# Minibinder mutations against nucleoside 2-deoxyribosyltransferase

A helical phenylalanine marks this site on the target, nucleoside 2-deoxyribosyltransferase, as part of a hydrophobic patch bordered by polar and charged residues. Every structure and outcome here is a prediction, and none rests on a binding measurement.

Target sequence: MKVFLGGTINGSLWRDEVIDNISIDYFNPIVSEWNSEAVVNEEHEKKVCDYLLFVITPLMDGVYSIAEAADSSNKCPERTLLCVLGEDGGKVWSESQLNSLNQFKRLVEDNGAMVFDDLDGVIEFLNNLD

Starting binder: SKRAWAEMLLFLLAPFASDLSEDEVRERFKNADNPEDALKEIMKEAGISDEDIDEIFKLLDEIFDDVDD

Folding the sequences together gives this model.
């Protein structure tokens, strides 16, 4: 079993928390230099990982990770895990952002993806696959 | 419908790309020729670079291609 670790970057520690607590293999797409080899490797790992995890936190810069999770929920809903955190590093969502995220969770869940509200739930799910 | 799903996604992205209120976003989407143009305009007004907008819409265009299957 292998999980793709997509989602918020921008100094968030969520990947460290997940990596430290799961018993399965993972792919971390974060690289020191973004180049054509990194793009090819990420595309490959999205195809071969058993699950695609997208963790969205208030440290998100821009909208790319939301679009990625939406795309994954369309292409392979049964492999897609969405986790939206309410707080990260003291930062929280605005009211309009939170309303949008609540609708977004429903949007991907209607496609058949799994939605989580904390990392403990995701970690437990991934550790019970074997 | 799957097209309606994809159009809702574009609407839901606006609060992360601008300071507009929900009512202002709804009015922009209502008055636009299509929801893709509404979101692009919102992003441009918020100062998001043309390069960043293009990268985001490469992915969103894939979503629309998939739902139109």
């Amino acid at each position: 079993m292998k999980v793709f670790l997509g989602g918020t970057i921008n100094g968030s520690l969520w990947r460290d928390e997940v990596i430290d607590n799961i018993s399965i293999d993972y792919f971390n797409p974060i690289v020191s230099e973004w180049n054509s080899e990194a793009v090819v490797n990420e595309e490959h790992e999205k195809k071969v990982c058993d699950y695609l995890l997208f963790v969205i936190t208030p440290l998100m810069d821009g909208v790319y990770s939301i679009a990625e999770a939406a795309d994954s929920s369309n292409k392979c809903p049964e492999r897609t895990l969405l986790c939206v955190l309410g707080e990260d590093g003291g930062k929280v969502w605005s009211e309009s952002q939170l309303n949008s995220l609540n609708q977004f969770k429903r949007l991907v869940e209607d496609n058949g993806a799994m939605v989580f509200d904390d990392l403990d739930g995701v970690i437990e799910f991934l550790n019970n696959l074997d | 419908s799957k097209r309606a799903w994809a159009e809702m996604l574009l609407f839901l992205l606006a609060p992360f790309a601008s300071d507009l209120s929900e009512d202002e976003v709804r009015e922009r989407f209502k008055n636009a020729d299509n929801p893709e143009d509404a979101l692009k305009e919102i992003m441009k007004e918020a100062g998001i670079s043309d390069e960043d907008i293009d990268e985001i819409f490469k992915l969103l265009d894939e979503i629309f291609d998939d739902v139109d299957d």

The binder meets the site with two helices. On helix 1, Trp5 lies against target Ala70, Asn74, Leu107 and Asn111, Leu9 and Leu12 share target Phe104, and Phe16 occupies a pocket that includes target Met60, Ile66 and Leu101. Helix 4 runs from target Val63 and Tyr64 toward Asp71 and Lys75. Each trial mutates the incumbent, the best design so far, and is compared with it.

## 1. F16D/L59F/E62N

F16D/L59F/E62N ranks far lower than the starting design. The variant cannot be placed reliably on the target, so its contacts are unknown. Putting a charge where binder Phe16 fills a hydrophobic pocket is a likely cause. However, L59F also adds bulk beside target Tyr64, and E62N removes the salt-bridge partner of target Lys75.

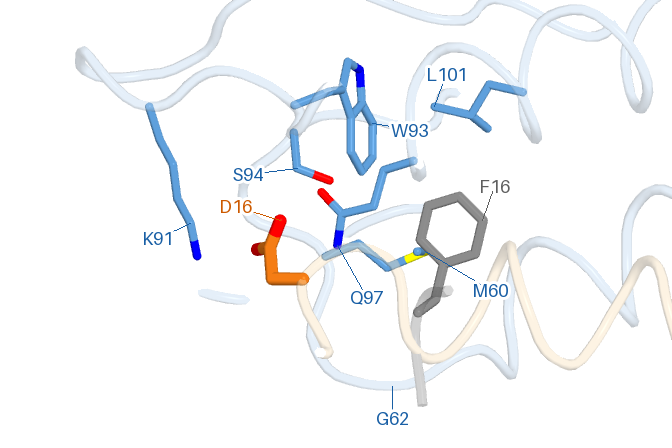
F16D laid onto the incumbent's pose near target Met60, Trp93 and Leu101, with the old side chain gray, the new one orange and target residues blue. In every panel, a dashed line is a polar contact in that particular model; the discussion ignores those that don't recur across predictions.

## 2. W5Q/P15T/A17L

With W5Q/P15T/A17L, the design ranks lower. Binder Gln5 hydrogen-bonds to target Asn74 and Asn111, but lacks the tryptophan's contact with Ala70 and its bond to the Leu107 backbone. Binder Thr15 bonds to target Ser100 as binder Leu12 stops doing so, and binder Leu17 settles against target Val63. The new polar contacts may be poor compensation for a broad indole ring.

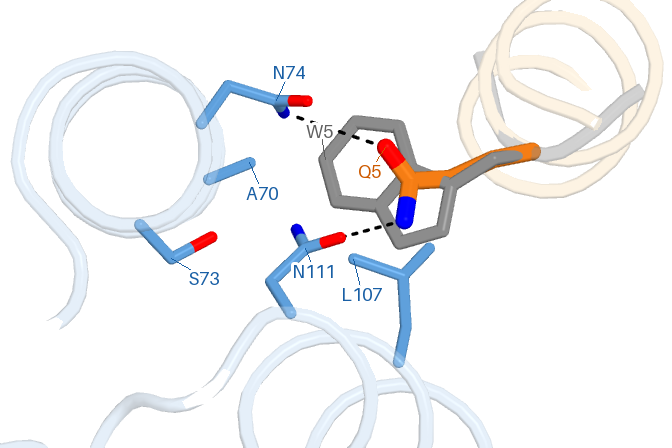
W5Q beside target Ala70, Asn74, Leu107 and Asn111.

## 3. M8N/L12V/V67A

M8N/L12V/V67A ranks about level with the incumbent, which stays. Binder Asn8 still meets target Leu107, and binder Val12 keeps target Ser100, Gln103 and Phe104, though without the backbone hydrogen bond to Ser100. Binder Val67 only grazes target Asn74, so alanine has little to lose. The largely preserved packing may explain the tie.

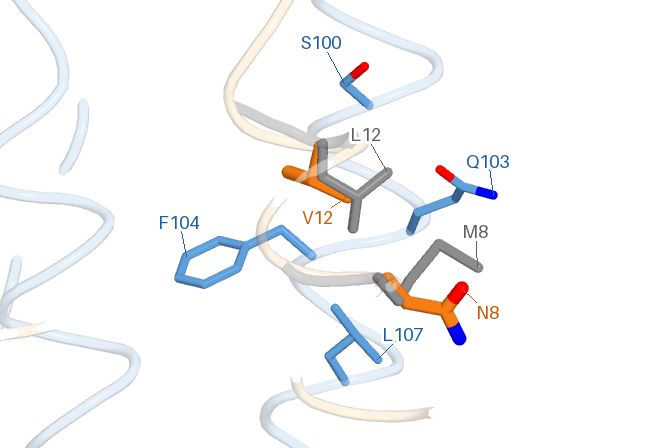
L12V and M8N with target Ser100, Gln103, Phe104 and Leu107.

## 4. L13V/I56A/I63F

The L13V/I56A/I63F variant ranks far lower. No dependable binding arrangement emerges. In the incumbent, binder Leu13 and Ile56 both cover target Val63, while binder Ile63 lies against target Ala70 and Asp71. Shrinking the first two could leave a gap and enlarging the third could crowd the helices, but these effects cannot be separated.

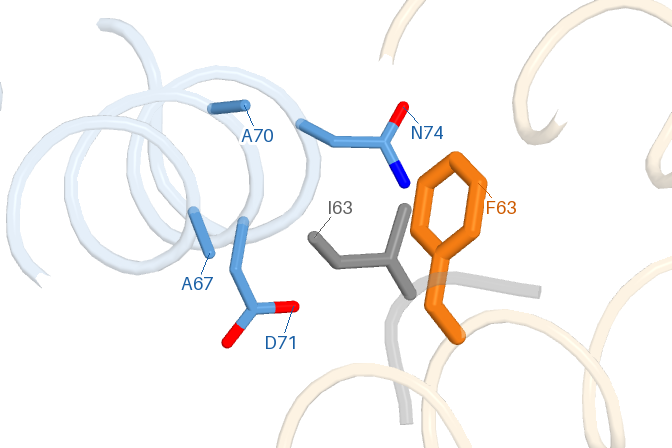
I63F near target Ala67, Ala70, Asp71 and Asn74.

## 5. L9F/E62D

L9F/E62D ranks lower than the incumbent. Binder Phe9 adds target Ile66 and Ala67 to the leucine's contacts, but binder Trp5 loses target Asn111 and its hydrogen bond to Leu107, suggesting that the new ring displaces it. Binder Asp62 keeps both the salt bridge to target Lys75 and the like-charge approach to Asp71.

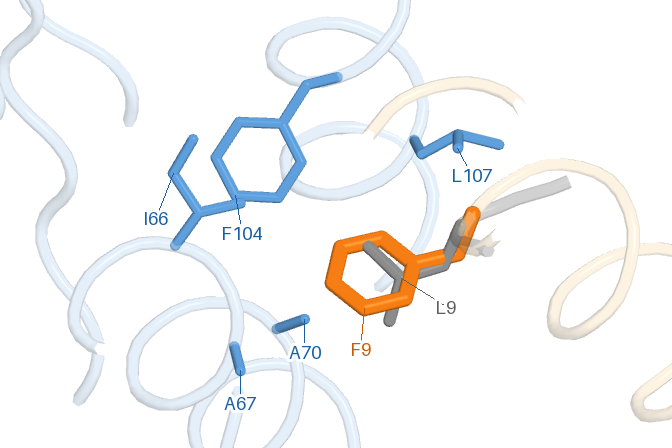
L9F among target Ile66, Ala67, Ala70 and Phe104.

## 6. L12K/L59R

After L12K/L59R, the design ranks far lower. Its position on the target is uncertain. In the incumbent, binder Leu12 covers target Phe104, and binder Leu59 rests on target Tyr64 and Ala67. Burying charges in their place is probably costly, even with acidic target Glu68 and Asp71 near binder position 59.

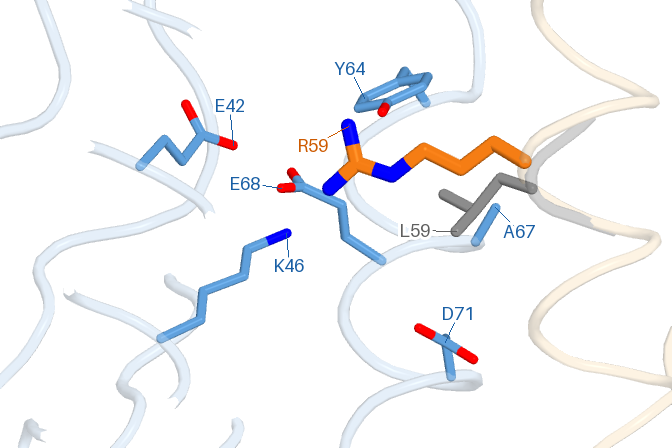
L59R laid onto the incumbent's pose, with target Tyr64, Ala67, Glu68 and Asp71.

## 7. P15A/I63V/V67F

P15A/I63V/V67F leaves the ranking essentially unchanged and is not kept. Binder Ala15 gives up target Gln97 and only brushes Ser100, while neither binder Val63 nor Phe67 holds a lasting contact. Since the isoleucine's packing on target Ala70 and Asp71 disappears without an overall penalty, these positions appear peripheral.

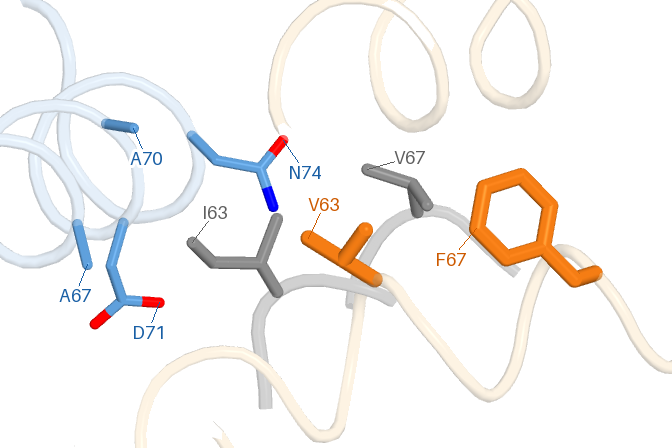
I63V and V67F with target Ala67, Ala70, Asp71 and Asn74.

## 8. I56V/L59I

I56V/L59I ranks higher and becomes the incumbent. Binder Val56 keeps target Val63 and adds Tyr64, while binder Ile59 retains target Tyr64, Ala67, Glu68 and Asp71. Binder Glu55 now reaches the tyrosine too. Both mutations change shape while staying hydrophobic, and together they may seat helix 4 better against that ring.

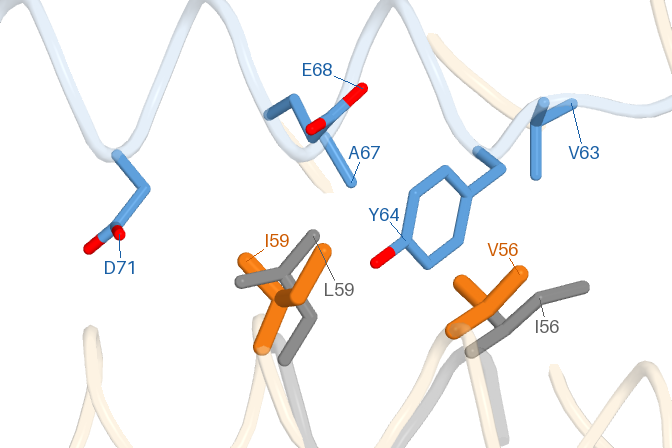
L59I and I56V against target Val63, Tyr64, Ala67, Glu68 and Asp71.

## 9. P15L/F16W

Against the new incumbent, P15L/F16W ranks lower. Binder position 15 shifts from target Gln97 to Ser100. Binder Trp16 remains in the pocket and reaches target Phe104, but loses Gln97 and Ser100. The larger ring may fit less comfortably, although replacing the proline could also alter the local backbone.

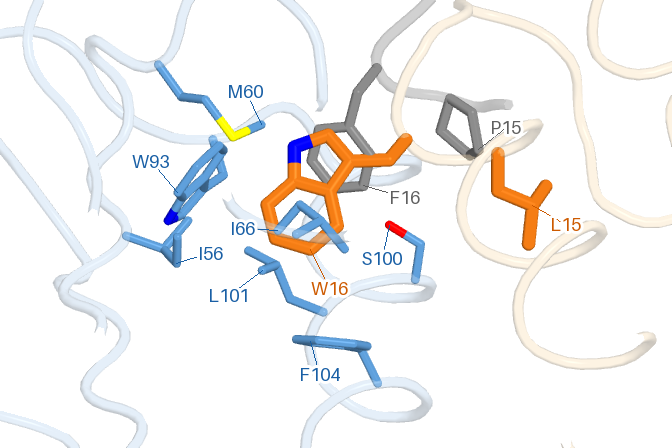
F16W and P15L near target Met60, Ile66, Trp93, Leu101 and Phe104.

## 10. P15R/E55R/E62R

P15R/E55R/E62R ranks higher, and all three arginines carry forward. Binder Arg15 trades packing on target Gln97 for a hydrogen bond to Ser96, and binder Arg55 adds target Trp34 to its Tyr64 contact. Binder Arg62 reverses the glutamate's relationships, forming a salt bridge with target Asp71 while sitting near like-charged Lys75.

Arginine suits both aromatic faces and carboxylates, and positive charge may complement this acidic target. No single mutation can take the credit, and the core shifts as well: target Phe104 gains binder Phe16 and loses binder Leu9.

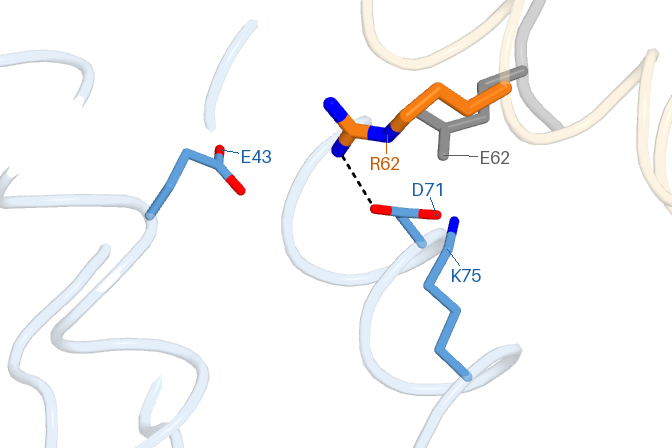
E62R with target Glu43, Asp71 and Lys75.

## 11. M8L/L9H/F16A

The design carrying M8L/L9H/F16A ranks far lower. It yields no trustworthy model of the complex. Alanine cannot fill the space binder Phe16 occupies among target Met60, Ile66 and Leu101, and L9H puts a polar ring where leucine meets target Ala70 and Leu107. Both seem likelier causes than the conservative M8L.

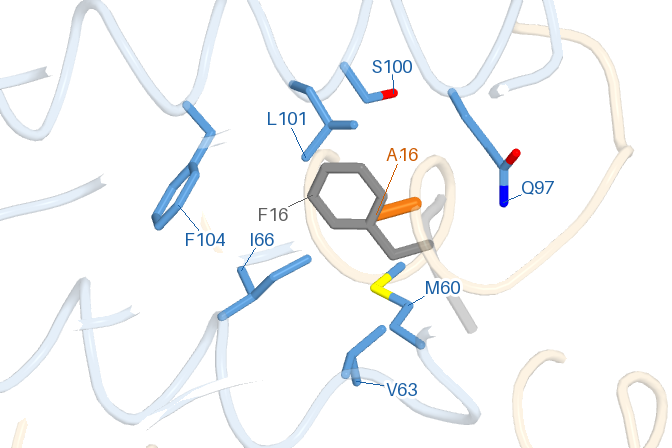
F16A amid target Met60, Ile66, Leu101 and Phe104.

## 12. M8R/V56N

M8R/V56N ranks far lower than the incumbent. Binder Arg8 still touches target Leu107, but binder Asn56 loses target Val63 and keeps only Tyr64. Helix 1 contacts also rearrange, breaking the bond from binder Arg15 to target Ser96. An amide probably suits the hydrophobic surface at position 56 poorly, though the charge at binder position 8 may contribute.

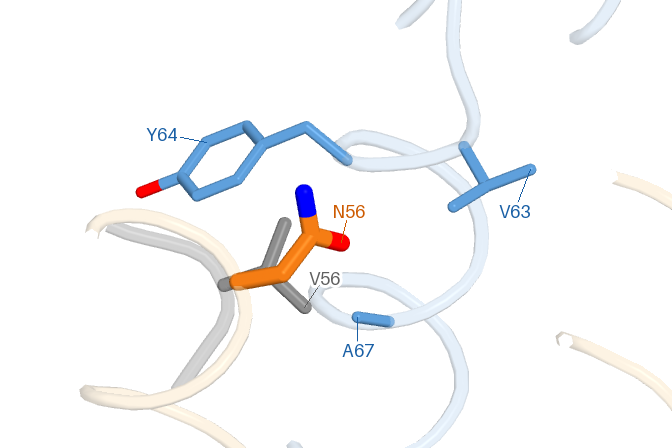
V56N beside target Val63, Tyr64 and Ala67.

## 13. F16H/D66E

With F16H/D66E, the binder ranks lower. Its His16 stays in the pocket and hydrogen-bonds to target Ser100, but loses Phe104. Binder Glu66 bonds to target Asn74 and rests on Lys75, while approaching like-charged Asp71. That repulsion, or the cost of stripping water from histidine, could outweigh the added bonds.

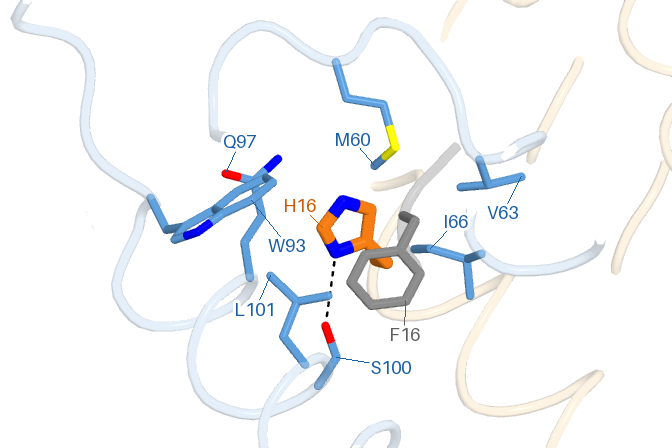
F16H with target Met60, Ile66, Trp93, Ser100 and Leu101.

## 14. M8N/L12V/D52Q

M8N/L12V/D52Q ranks lower. Binder Asn8 keeps target Leu107, binder Val12 loses target Ser100, and binder Gln52 just skims the target loop from Asp61 to Val63. The same helix 1 pair is part of a tie in trial 3, where the Ser100 contact survives, so the changed incumbent or the accompanying mutation may matter.

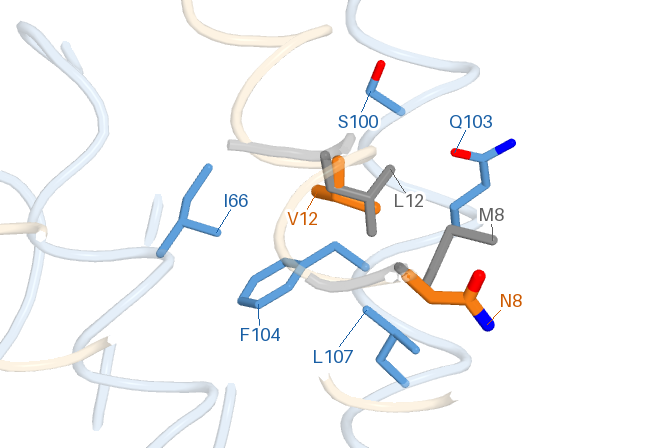
L12V and M8N near target Ser100, Gln103, Phe104 and Leu107.

## 15. M8N/L12V/F16H

The combination M8N/L12V/F16H ranks lower. Binder Asn8 holds target Leu107, but binder Val12 again loses target Ser100, and binder His16 bonds to that serine while leaving target Phe104. On helix 4, Arg55 and Val56 lose target Trp34 and Val63, respectively. A smaller, more polar helix 1 face may disturb the seating of both helices.

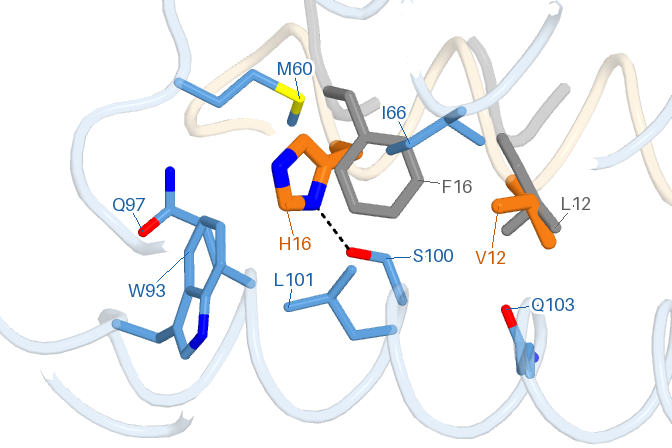
F16H and L12V with target Met60, Ile66, Trp93, Ser100 and Gln103.

## 16. L12I/R55S/R62P

L12I/R55S/R62P ranks lower than the incumbent. Binder Ile12 exchanges target Ser100 for Leu107, binder Ser55 falls short of target Trp34, and binder Pro62 gives up the salt bridge to target Asp71. Proline may also distort helix 4. The result is consistent with useful roles for the two arginines but isolates neither.

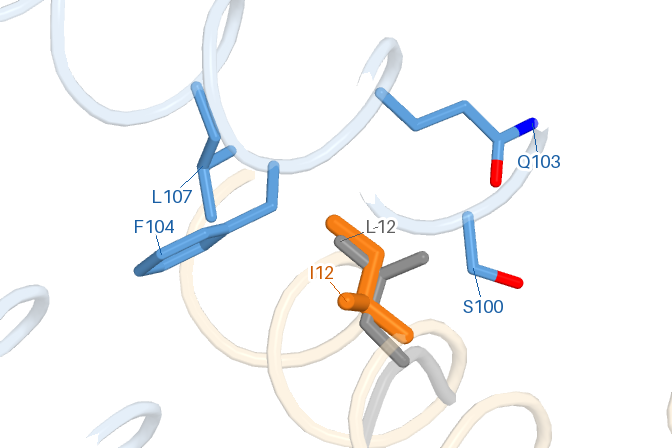
L12I beside target Ser100, Gln103, Phe104 and Leu107.

## 17. F16H/I63L

After F16H/I63L, the design ranks lower. Binder Leu63 touches target Asp71 just as isoleucine does. Binder His16 again bonds to target Ser100 and loses Phe104, while binder Arg55 loses target Trp34. All three His16 variants share these changes and rank lower, which points toward the histidine, although it is never tested alone.

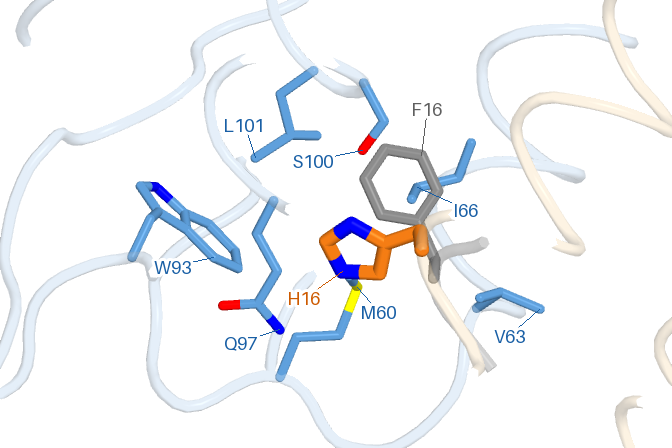
F16H among target Met60, Val63, Ile66, Ser100 and Leu101.

## 18. W5Y/A17V/R55Y

W5Y/A17V/R55Y ranks far lower. Binder Tyr5 hydrogen-bonds to the backbone of target Ala70 instead of Leu107 and loses Asn111. Binder Val17 meets target Val63 more fully, but binder Tyr55 misses target Trp34. Binder Leu9 also loses target Leu107, and binder Leu12 loses target Ser100 and Phe104, suggesting that helix 1 sits less well.

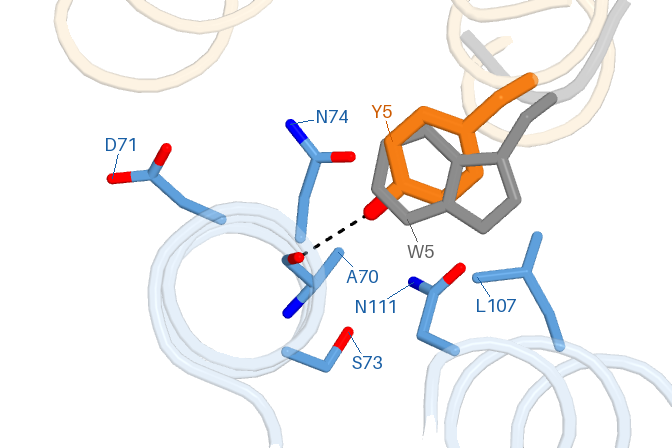
W5Y near target Ala70, Asn74, Leu107 and Asn111.

## What the predictions favor

The best design is the one from trial 10, carrying P15R/E55R/I56V/L59I/E62R. It ranks far higher than the start, and its interface is predicted with confidence.

Final binder: SKRAWAEMLLFLLARFASDLSEDEVRERFKNADNPEDALKEIMKEAGISDEDIDRVFKILDRIFDDVDD

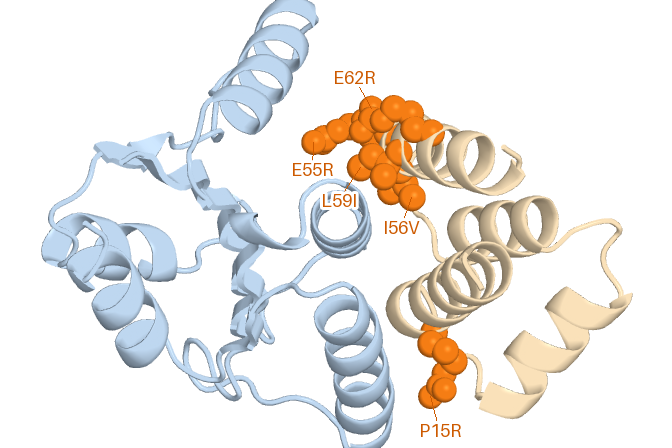
The final complex, with the target pale blue, the binder pale orange and side chains that differ from the start as orange spheres.

On binder helix 1, the predictions favor two aromatic anchors. Trp5 packs on target Leu107 and hydrogen-bonds to its backbone, while Phe16 fills the pocket of target Met60, Ile66, Leu101 and Phe104. Between them, binder Met8, Leu9, Leu12 and Leu13 form a hydrophobic strip.

On binder helix 4, they favor the branched aliphatic Val56 and Ile59 around target Tyr64. At the edges, they favor arginines as a group: binder Arg15 by target Ser96, binder Arg55 on target Trp34 and Tyr64, and binder Arg62 opposite target Asp71. Binder position 67 appears tolerant, and position 63 seems to accept a smaller side chain.

The predictions disfavor replacing either anchor, even with another aromatic residue, and adding bulk at binder position 9. They also disfavor polar or charged side chains at binder positions 9, 12, 16, 56 and 59. Because the mutations come in groups, these preferences are inferences, but new hydrogen bonds repeatedly fail to make up for disturbed hydrophobic packing at the anchors.